# Reading binder edits against a DUF4232 protein

The target is a DUF4232 domain-containing protein from Streptomyces, possibly just one domain of it.

Target sequence: MPPLGAVVTTGVVDTAMGRRATVLELKNCGTRPYDVNGYPRIGALDANREALELTVTHDHPYTDAGRDQGPKPLTIMPGQSVKSVLNWNNRVTSFDPVTEGAYLVVTPRDGETPQTLPFRLDIGTSGELDVTAWARDLLG

Starting minibinder sequence: DVKIYIDWEEVLEIYKAKDTEGKRYELHKKRFRLKGEVFIGYELLSVDGDDRYNVAYAEDYDDIVRYMRRELDINSWELV

A model of the two together, with the target as the first chain:
Amino acid sequence: MPPLGAVVTTGVVDTAMGRRATVLELKNCGTRPYDVNGYPRIGALDANREALELTVTHDHPYTDAGRDQGPKPLTIMPGQSVKSVLNWNNRVTSFDPVTEGAYLVVTPRDGETPQTLPFRLDIGTSGELDVTAWARDLLG
Amino acid sequence: DVKIYIDWEEVLEIYKAKDTEGKRYELHKKRFRLKGEVFIGYELLSVDGDDRYNVAYAEDYDDIVRYMRRELDINSWELV
């Protein structure tokens, strides 16, 4: 089924020690320009579709590319994409039970309907997630 | 796609463990450098033949053994 409007997908998850990283891609599958400026809003749900409590930061990923370039206005023409890097840690630091995410909830820009994606989010006990601003190209 | 940038890593200690159903795990104490900063921590891995999968990470021994007991029902482990 062809998607309507801007569609979010996730890339391969890279793992080292407790750290994870993946690329979010927002592709304009529609016929009109799609404007973004800033960060996607990221939430998560567990397997029972109950919301996880996340602490979202915009510091930087620990990756070879994809540093946070900060908010800037971008126009995504039909067939084009922009990217964001998600980076988190599955570190355990408390007596609290570990709650694993089963879905990401991504809002590409303010006012848009969130897109819920099946996605294993092994966020440990911290609930901390780093998110970079939308960018056309990932830079080192 | 992106890759996590690890300069180097060194395994300091390895523990072997099993849960109550016999599933195999290894706990590795590691020193590693991540984008210019050095860390020491514990990586818990599940073992399936030659494959190892990261299950959990903690910087403190007490935190990772608590996780092993509480979440995975691992009640003993042996330094190799």
């Amino acid at each position: 089924m062809p998607p309507l409007g801007a569609v979010v997908t996730t890339g391969v998850v890279d793992t080292a020690m407790g750290r994870r990283a993946t690329v979010l891609e927002l592709k304009n599958c529609g016929t009109r320009p799609y404007d973004v400026n800033g960060y996607p809003r990221i939430g998560a749900l567990d397997a029972n579709r109950e919301a996880l409590e996340l602490t979202v930061t915009h510091d930087h990923p620990y990756t070879d590319a994809g540093r946070d370039q900060g908010p800037k206005p971008l126009t995504i023409m039909p067939g084009q994409s922009v990217k964001s890097v998600l980076n988190w840690n599955n570190r355990v630091t408390s007596f609290d039970p570990v709650t694993e995410g089963a879905y990401l909830v991504v809002t590409p820009r303010d006012g848009e309907t969130p897109q819920t994606l099946p996605f294993r989010l092994d966020i440990g006990t911290s609930g901390e997630l780093d998110v970079t601003a939308w960018a056309r190209d990932l830079l080192g | 796609d992106v890759k996590i940038y690890i300069d180097w890593e060194e395994v300091l200690e390895i523990y072997k463990a099993k849960d109550t159903e016999g599933k195999r795990y290894e706990l590795h104490k590691k020193r590693f450098r991540l984008k210019g900063e050095v860390f020491i921590g514990y990586e818990l891995l599940s073992v399936d033949g030659d494959d190892r999968y990261n299950v959990a990470y903690a910087e403190d021994y007490d935190d990772i053994v608590r996780y092993m007991r509480r979440e995975l029902d691992i009640n003993s482990w042996e330094l190799v």

All structures and binding effects here are computed predictions, which only experiments could confirm.

## Variant 1

Q: Binder A58, in strand 4, grazes target R91 and V92, while E59, in the following loop, forms a salt bridge with R91. How does A58V with E59R compare with the parent, meaning the best design so far?

A: It scores far below the parent and is discarded. V58 rests against target V92, but R59 puts a positive charge beside target R91. Trading attraction for repulsion is the likely cost, although neither edit is tested alone.

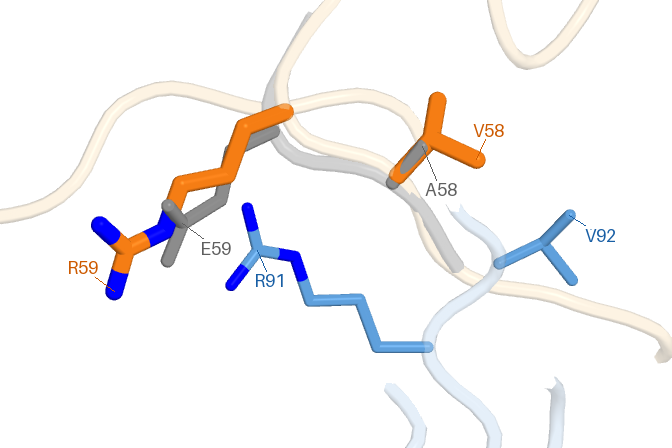
Binder edits A58V and E59R beside target R91 and V92, with old side chains gray, new ones orange and target residues blue. Each close-up shows one of several predicted models, with close polar atoms joined by dashes; a bond that most other predictions lack is treated as absent in the text.

## Variant 2

Q: In strand 4, binder N54 hydrogen-bonds to target R20, N90 and the backbone of M17. What does N54D do?

A: The modelled interaction gets stronger, and this variant becomes the parent. D54 gives up the N90 bond but forms a salt bridge with target R20 and hydrogen-bonds to the backbone of both M17 and G18. Binder E43 also gains a bond to the M17 backbone. A carboxylate probably suits this spot because it can accept backbone hydrogen bonds while pairing with arginine.

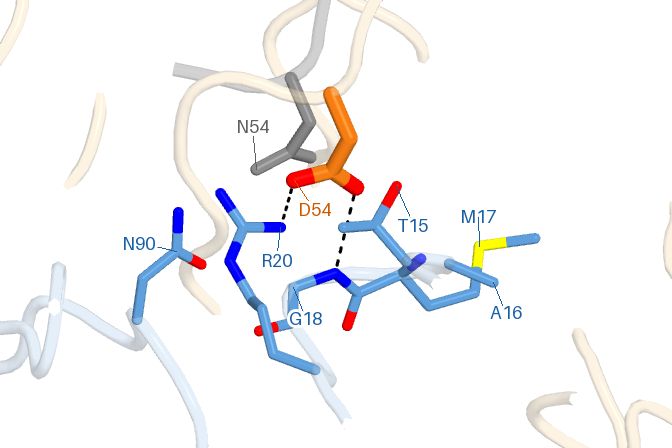
Binder edit N54D with target M17, G18, R20 and N90.

## Variant 3

Q: Binder Y57, also in strand 4, lies against target M17, G18 and R91 and pairs backbone to backbone with V92. What follows from Y57F?

A: The score is essentially unchanged, so the parent stays. F57 keeps the backbone pairing and the G18 contact but loses touch with M17 and R91. The tyrosine hydroxyl appears to contribute little.

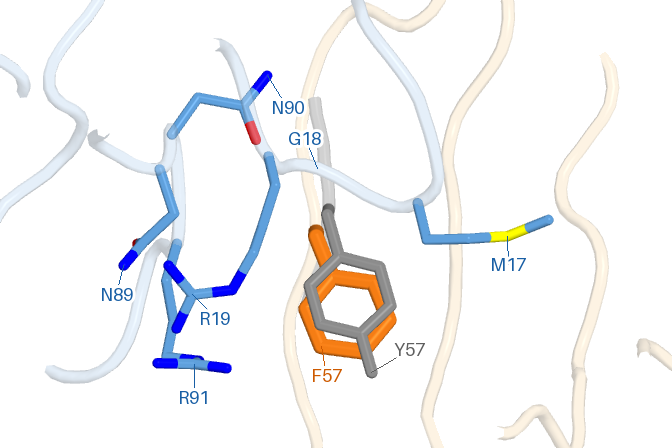
Binder edit Y57F near target M17, G18 and R91.

## Variant 4

Q: Binder E43, in strand 3, touches target M17 and hydrogen-bonds to its backbone. D54 bonds to the same loop and pairs with target R20. How does E43W with D54H fare?

A: The predicted effect is strongly negative, and both edits are dropped. W43 still touches M17, and H54 hydrogen-bonds to R20 and N90. However, the salt bridge and both positions' bonds to the loop backbone vanish, as does binder V55's bond to target N90. Dismantling this polar network plausibly explains the loss.

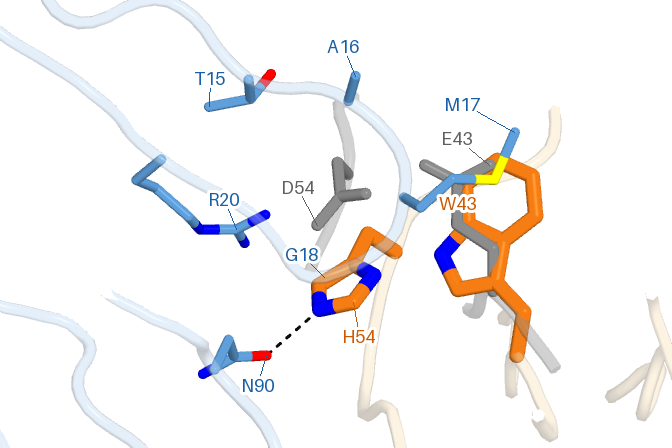
Binder edits E43W and D54H around target M17, G18, R20 and N90.

## Variant 5

Q: In helix 1, binder D63 contacts target T93, and R66 contacts target F95. What is the effect of D63H with R66V?

A: This variant is superior by the score and takes over as parent. H63 spreads across target T93, S94 and F95, V66 keeps the F95 contact, and binder D62 now reaches F95 too. Less charged side chains may make a better seat for that phenylalanine, but the credit belongs to the pair.

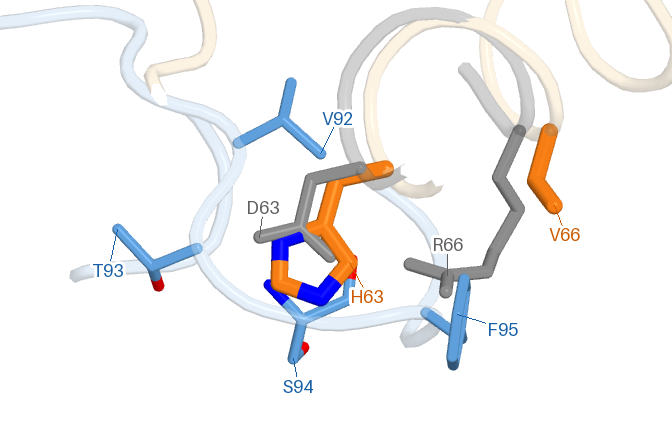
Binder edits D63H and R66V facing target T93, S94 and F95.

## Variant 6

Q: Binder K30, in strand 2, touches target M17, while Y57 meets target M17, G18, R91 and V92. What happens with K30W and Y57W together?

A: The design is less likely to bind, by the model, and is set aside. Both tryptophans keep their predecessors' contacts, yet binder D54 loses its bond to the target's M17 backbone, and binder K35 parts from target H60. Two bulky rings may crowd M17, though the contacts do not single out either edit.

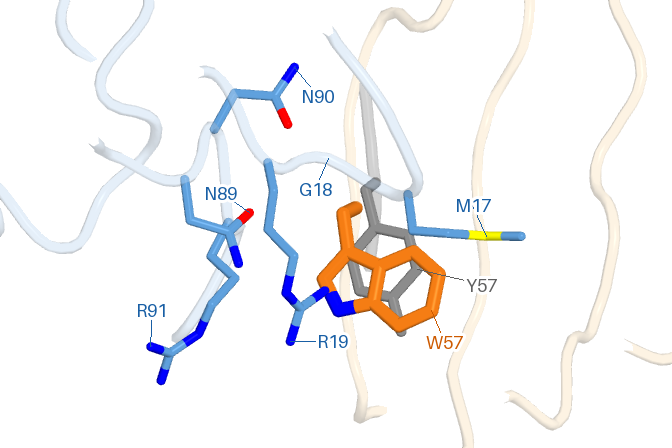
Binder edit Y57W beside target M17, G18 and R91.

## Variant 7

Q: Binder E9, in strand 1, touches target M17, and D54 engages target M17, G18 and R20. Where does E9R with D54N rank?

A: It falls below the parent by the score and is not kept. R9 still touches M17, but N54 hydrogen-bonds to R20 and N90 without the salt bridge or the bonds to the M17 and G18 backbone. Binder E43 loses its bond to M17 as well. This mirrors variant 2, suggesting that the aspartate matters, though E9R may contribute.

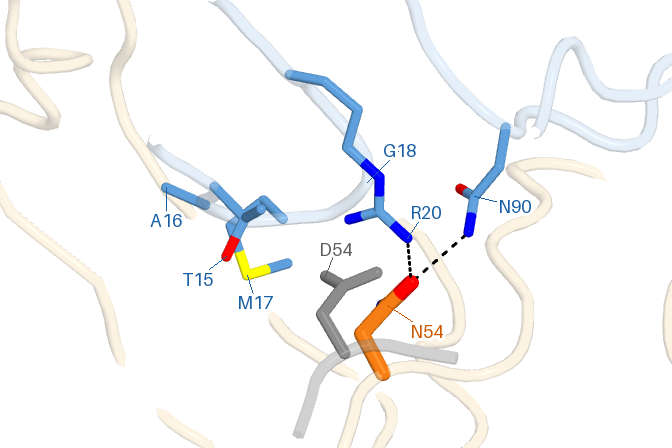
Binder edit D54N with target M17, G18, R20 and N90.

## Variant 8

Q: Binder D1, at the start of the N-terminal loop, contacts target V12. Y57 lies against target M17, G18 and R91 and pairs with V92. What comes of D1S with Y57W?

A: The predicted effect is positive, making this the new parent. S1 only brushes target V23. W57 leaves G18 and R91 but keeps M17, and its backbone now pairs with both N90 and V92. Binder V55 gains a backbone bond to target R20, and D54 meets target A16. Closer strand pairing may explain the gain. Since Y57W also appears in the weaker variant 6, its companion edit seems to matter, and tryptophan cannot take sole credit.

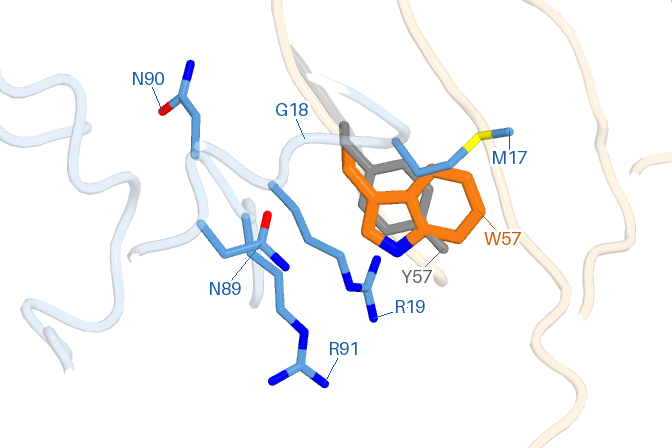
Binder edit Y57W near target M17, G18, N90 and R91.

## Variant 9

Q: Binder E9 and E43 both touch target M17, and E43 also hydrogen-bonds to its backbone. How does the design respond to E9Y with E43R?

A: The modelled interaction gets much weaker, so the parent stands. Both replacements still touch M17, but the backbone bond is gone, and a new salt bridge between binder K3 and target D14 does not compensate. Arginine cannot accept a hydrogen bond as glutamate does, which may be part of the pair's cost.

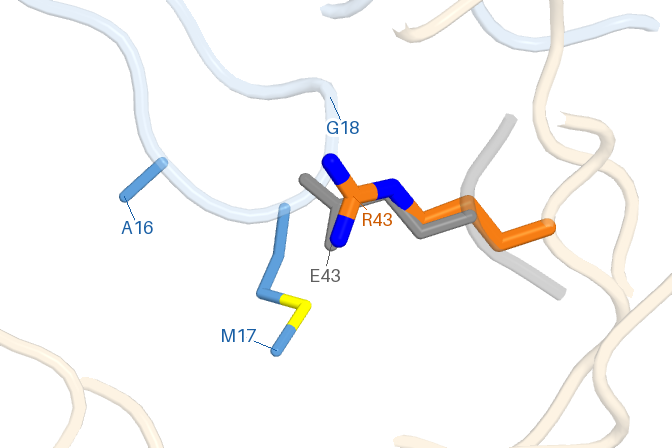
Binder edit E43R beside target A16, M17 and G18.

## Variant 10

Q: Binder V66 sits against target F95 from helix 1. What does V66A do?

A: The predicted effect is neutral, and V66 is retained. A66 still reaches F95, while binder R70 gains contact with target P97 and binder E71 bonds to the backbone of target V98. A small nonpolar side chain seems sufficient here.

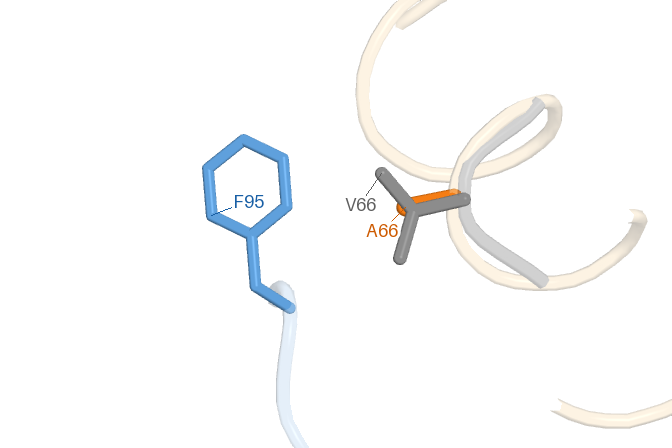
Binder edit V66A next to target F95.

## Variant 11

Q: Binder W57 touches target M17 and pairs through its backbone with target N90 and V92. How does W57L compare?

A: It is far inferior by the score, and W57 stays. L57 preserves those same contacts, while elsewhere binder F32 loses target R19 and binder I4 loses target Y62. The contacts do not readily explain so large a drop. A flat aromatic ring may fit here better than a branched side chain.

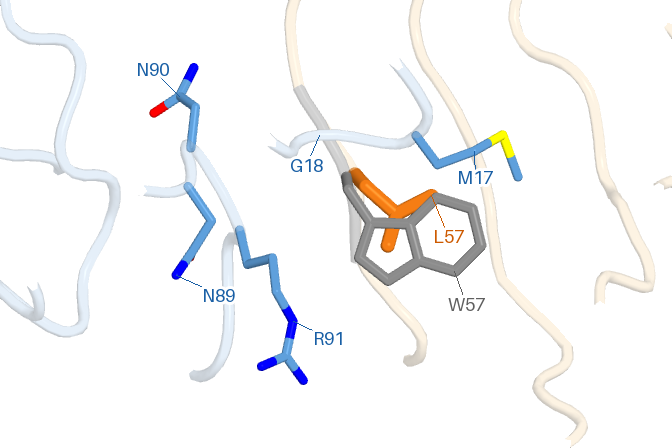
Binder edit W57L among target M17, G18, N90 and R91.

## Variant 12

Q: Binder F32, in strand 2, lies against target M17 and R19, while W57 meets target M17, N90 and V92. What results from F32Y with W57A?

A: By the model, binding becomes less likely, and neither edit is carried forward. Y32 keeps M17 and hydrogen-bonds to R19, but A57 retains only the pairing with V92. Losing the ring is a plausible cause. The drop is milder than with leucine, so either size is not the whole story or F32Y offsets some of the loss.

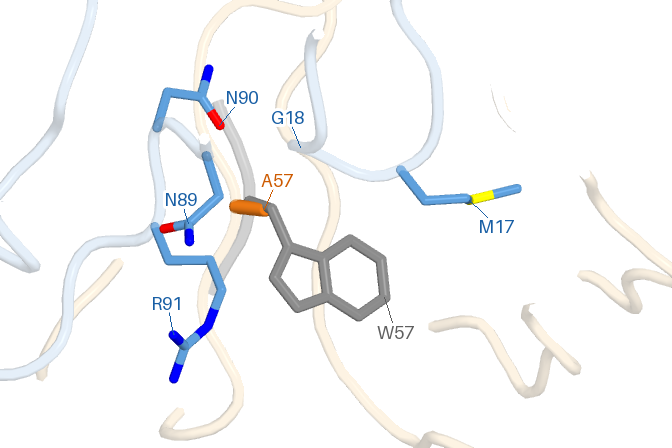
Binder edit W57A near target M17, G18 and N90.

## Variant 13

Q: Binder H63 spans target T93, S94 and F95, and W57 contacts target M17, N90 and V92. What is predicted for W57Y with H63T?

A: The variant scores far below the parent and is abandoned. Y57 regains G18 and R91 but loses the N90 pairing, and binder V55 loses its bond to target R20. T63 touches V92, T93 and S94 but misses F95. Looser strand pairing and poorer coverage of F95 may both count.

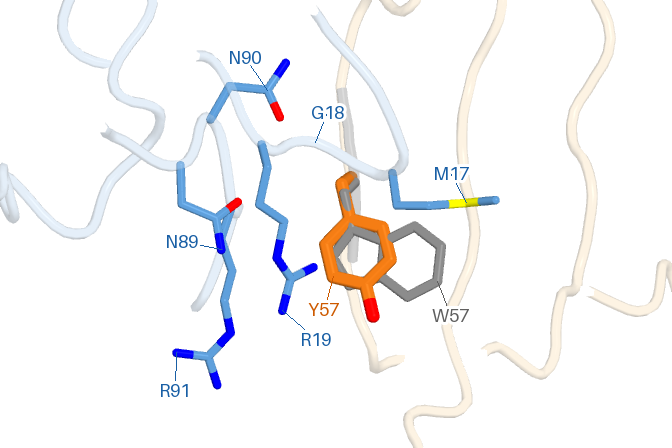
Binder edit W57Y with target M17, G18, N90 and R91.

## Variant 14

Q: Binder A56, in strand 4, lightly contacts target G18, N90 and V92. R70, in helix 1, hydrogen-bonds to the backbone of target F95. What do A56Q and R70V do together?

A: The modelled interaction weakens sharply, and the parent is kept. Q56 presses against N90 and V92 and bonds to the N90 backbone, whereas V70 has no lasting contact with the target. Binder V55 loses its bond to target R20. Glutamine may be too bulky for this spot, or valine too short to reach F95.

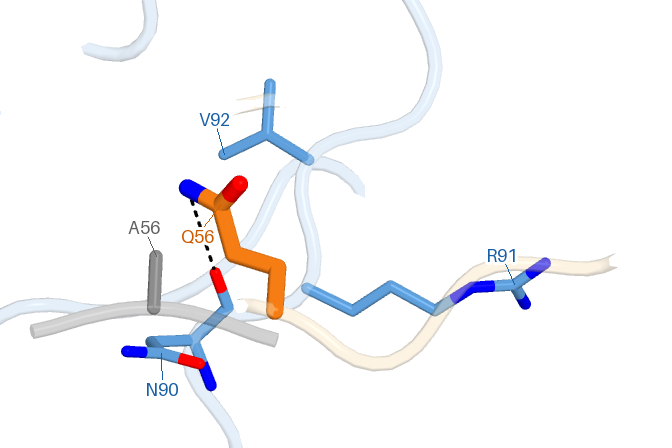
Binder edit A56Q beside target N90, R91 and V92.

## Variant 15

Q: Binder A56 makes only glancing contact with target G18, N90 and V92. What is the effect of A56G?

A: The predicted effect is negative, so alanine remains. G56 just skims N90, binder D54 loses target A16, and binder V55 loses its bond to target R20. Glycine makes a strand more flexible, so alanine's methyl group probably helps hold this segment in place.

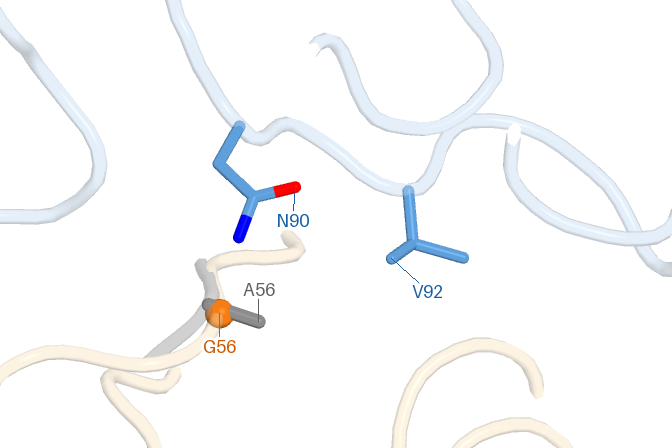
Binder edit A56G near target N90 and V92.

## Variant 16

Q: In helix 1, binder D62 touches target F95, and R70 hydrogen-bonds to that residue's backbone. How does D62N with R70K fare?

A: It scores level with the parent, which stays. N62 keeps the F95 contact, while K70 only grazes F95 and makes no hydrogen bond. That bond therefore seems dispensable, unless D62N masks its loss, and is unlikely to explain variant 14 on its own.

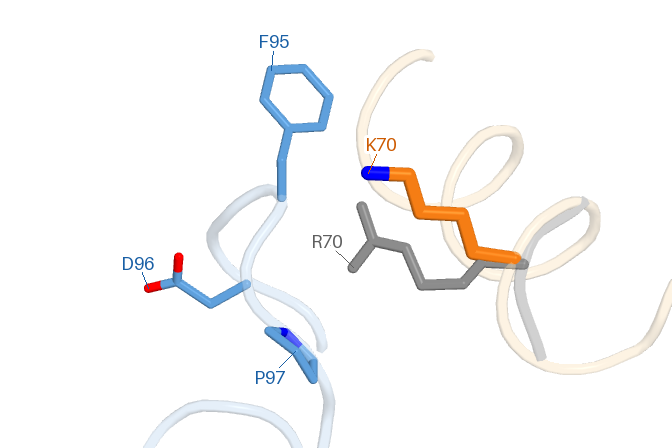
Binder edit R70K beside target F95, D96 and P97.

## The best design

Variant 8 is the best overall, carrying D1S, N54D, Y57W, D63H and R66V. It scores far above the starting design, and its interface is predicted with confidence.

Final sequence: SVKIYIDWEEVLEIYKAKDTEGKRYELHKKRFRLKGEVFIGYELLSVDGDDRYDVAWAEDYDHIVVYMRRELDINSWELV

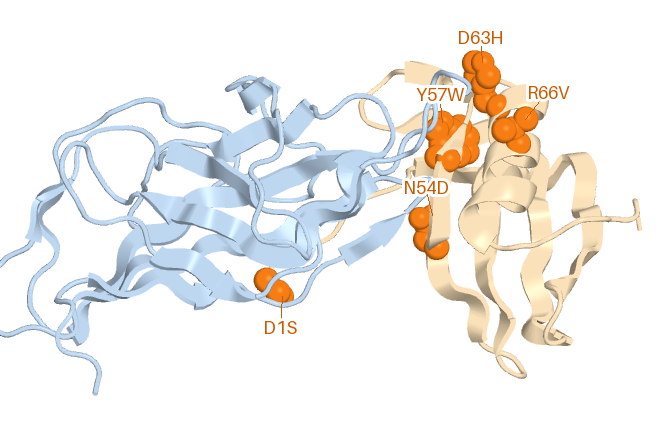
The whole final complex, with the target pale blue, the binder pale orange and side chains that differ from the start as orange spheres.

## What this target wants

The predictions favor a binder that surrounds target M17 and lays strand 4 along target N90 to V92. The clearest preference is for aspartate at binder position 54, which pairs with target R20 and bonds to the M17 and G18 backbone. Alanine is favored over glycine at 56, and an aromatic ring at 57, with tryptophan in the best design. Acidic residues also appear useful at 43, beside target M17, and at 59, opposite target R91, though those positions change only in paired edits.

Around target F95, the model favors binder H63 together with a small nonpolar residue at 66, where valine and alanine do equally well. Binder V2 and I4 supply nonpolar contacts near target V23 and A21, and binder L34 meets target Y62, but none of these is varied.

The predictions argue against glycine at binder position 56 and leucine at 57. Less certainly, they discourage a positive charge facing target R91, extra bulk around target M17, and the loss of the acidic groups that hold the M17 loop.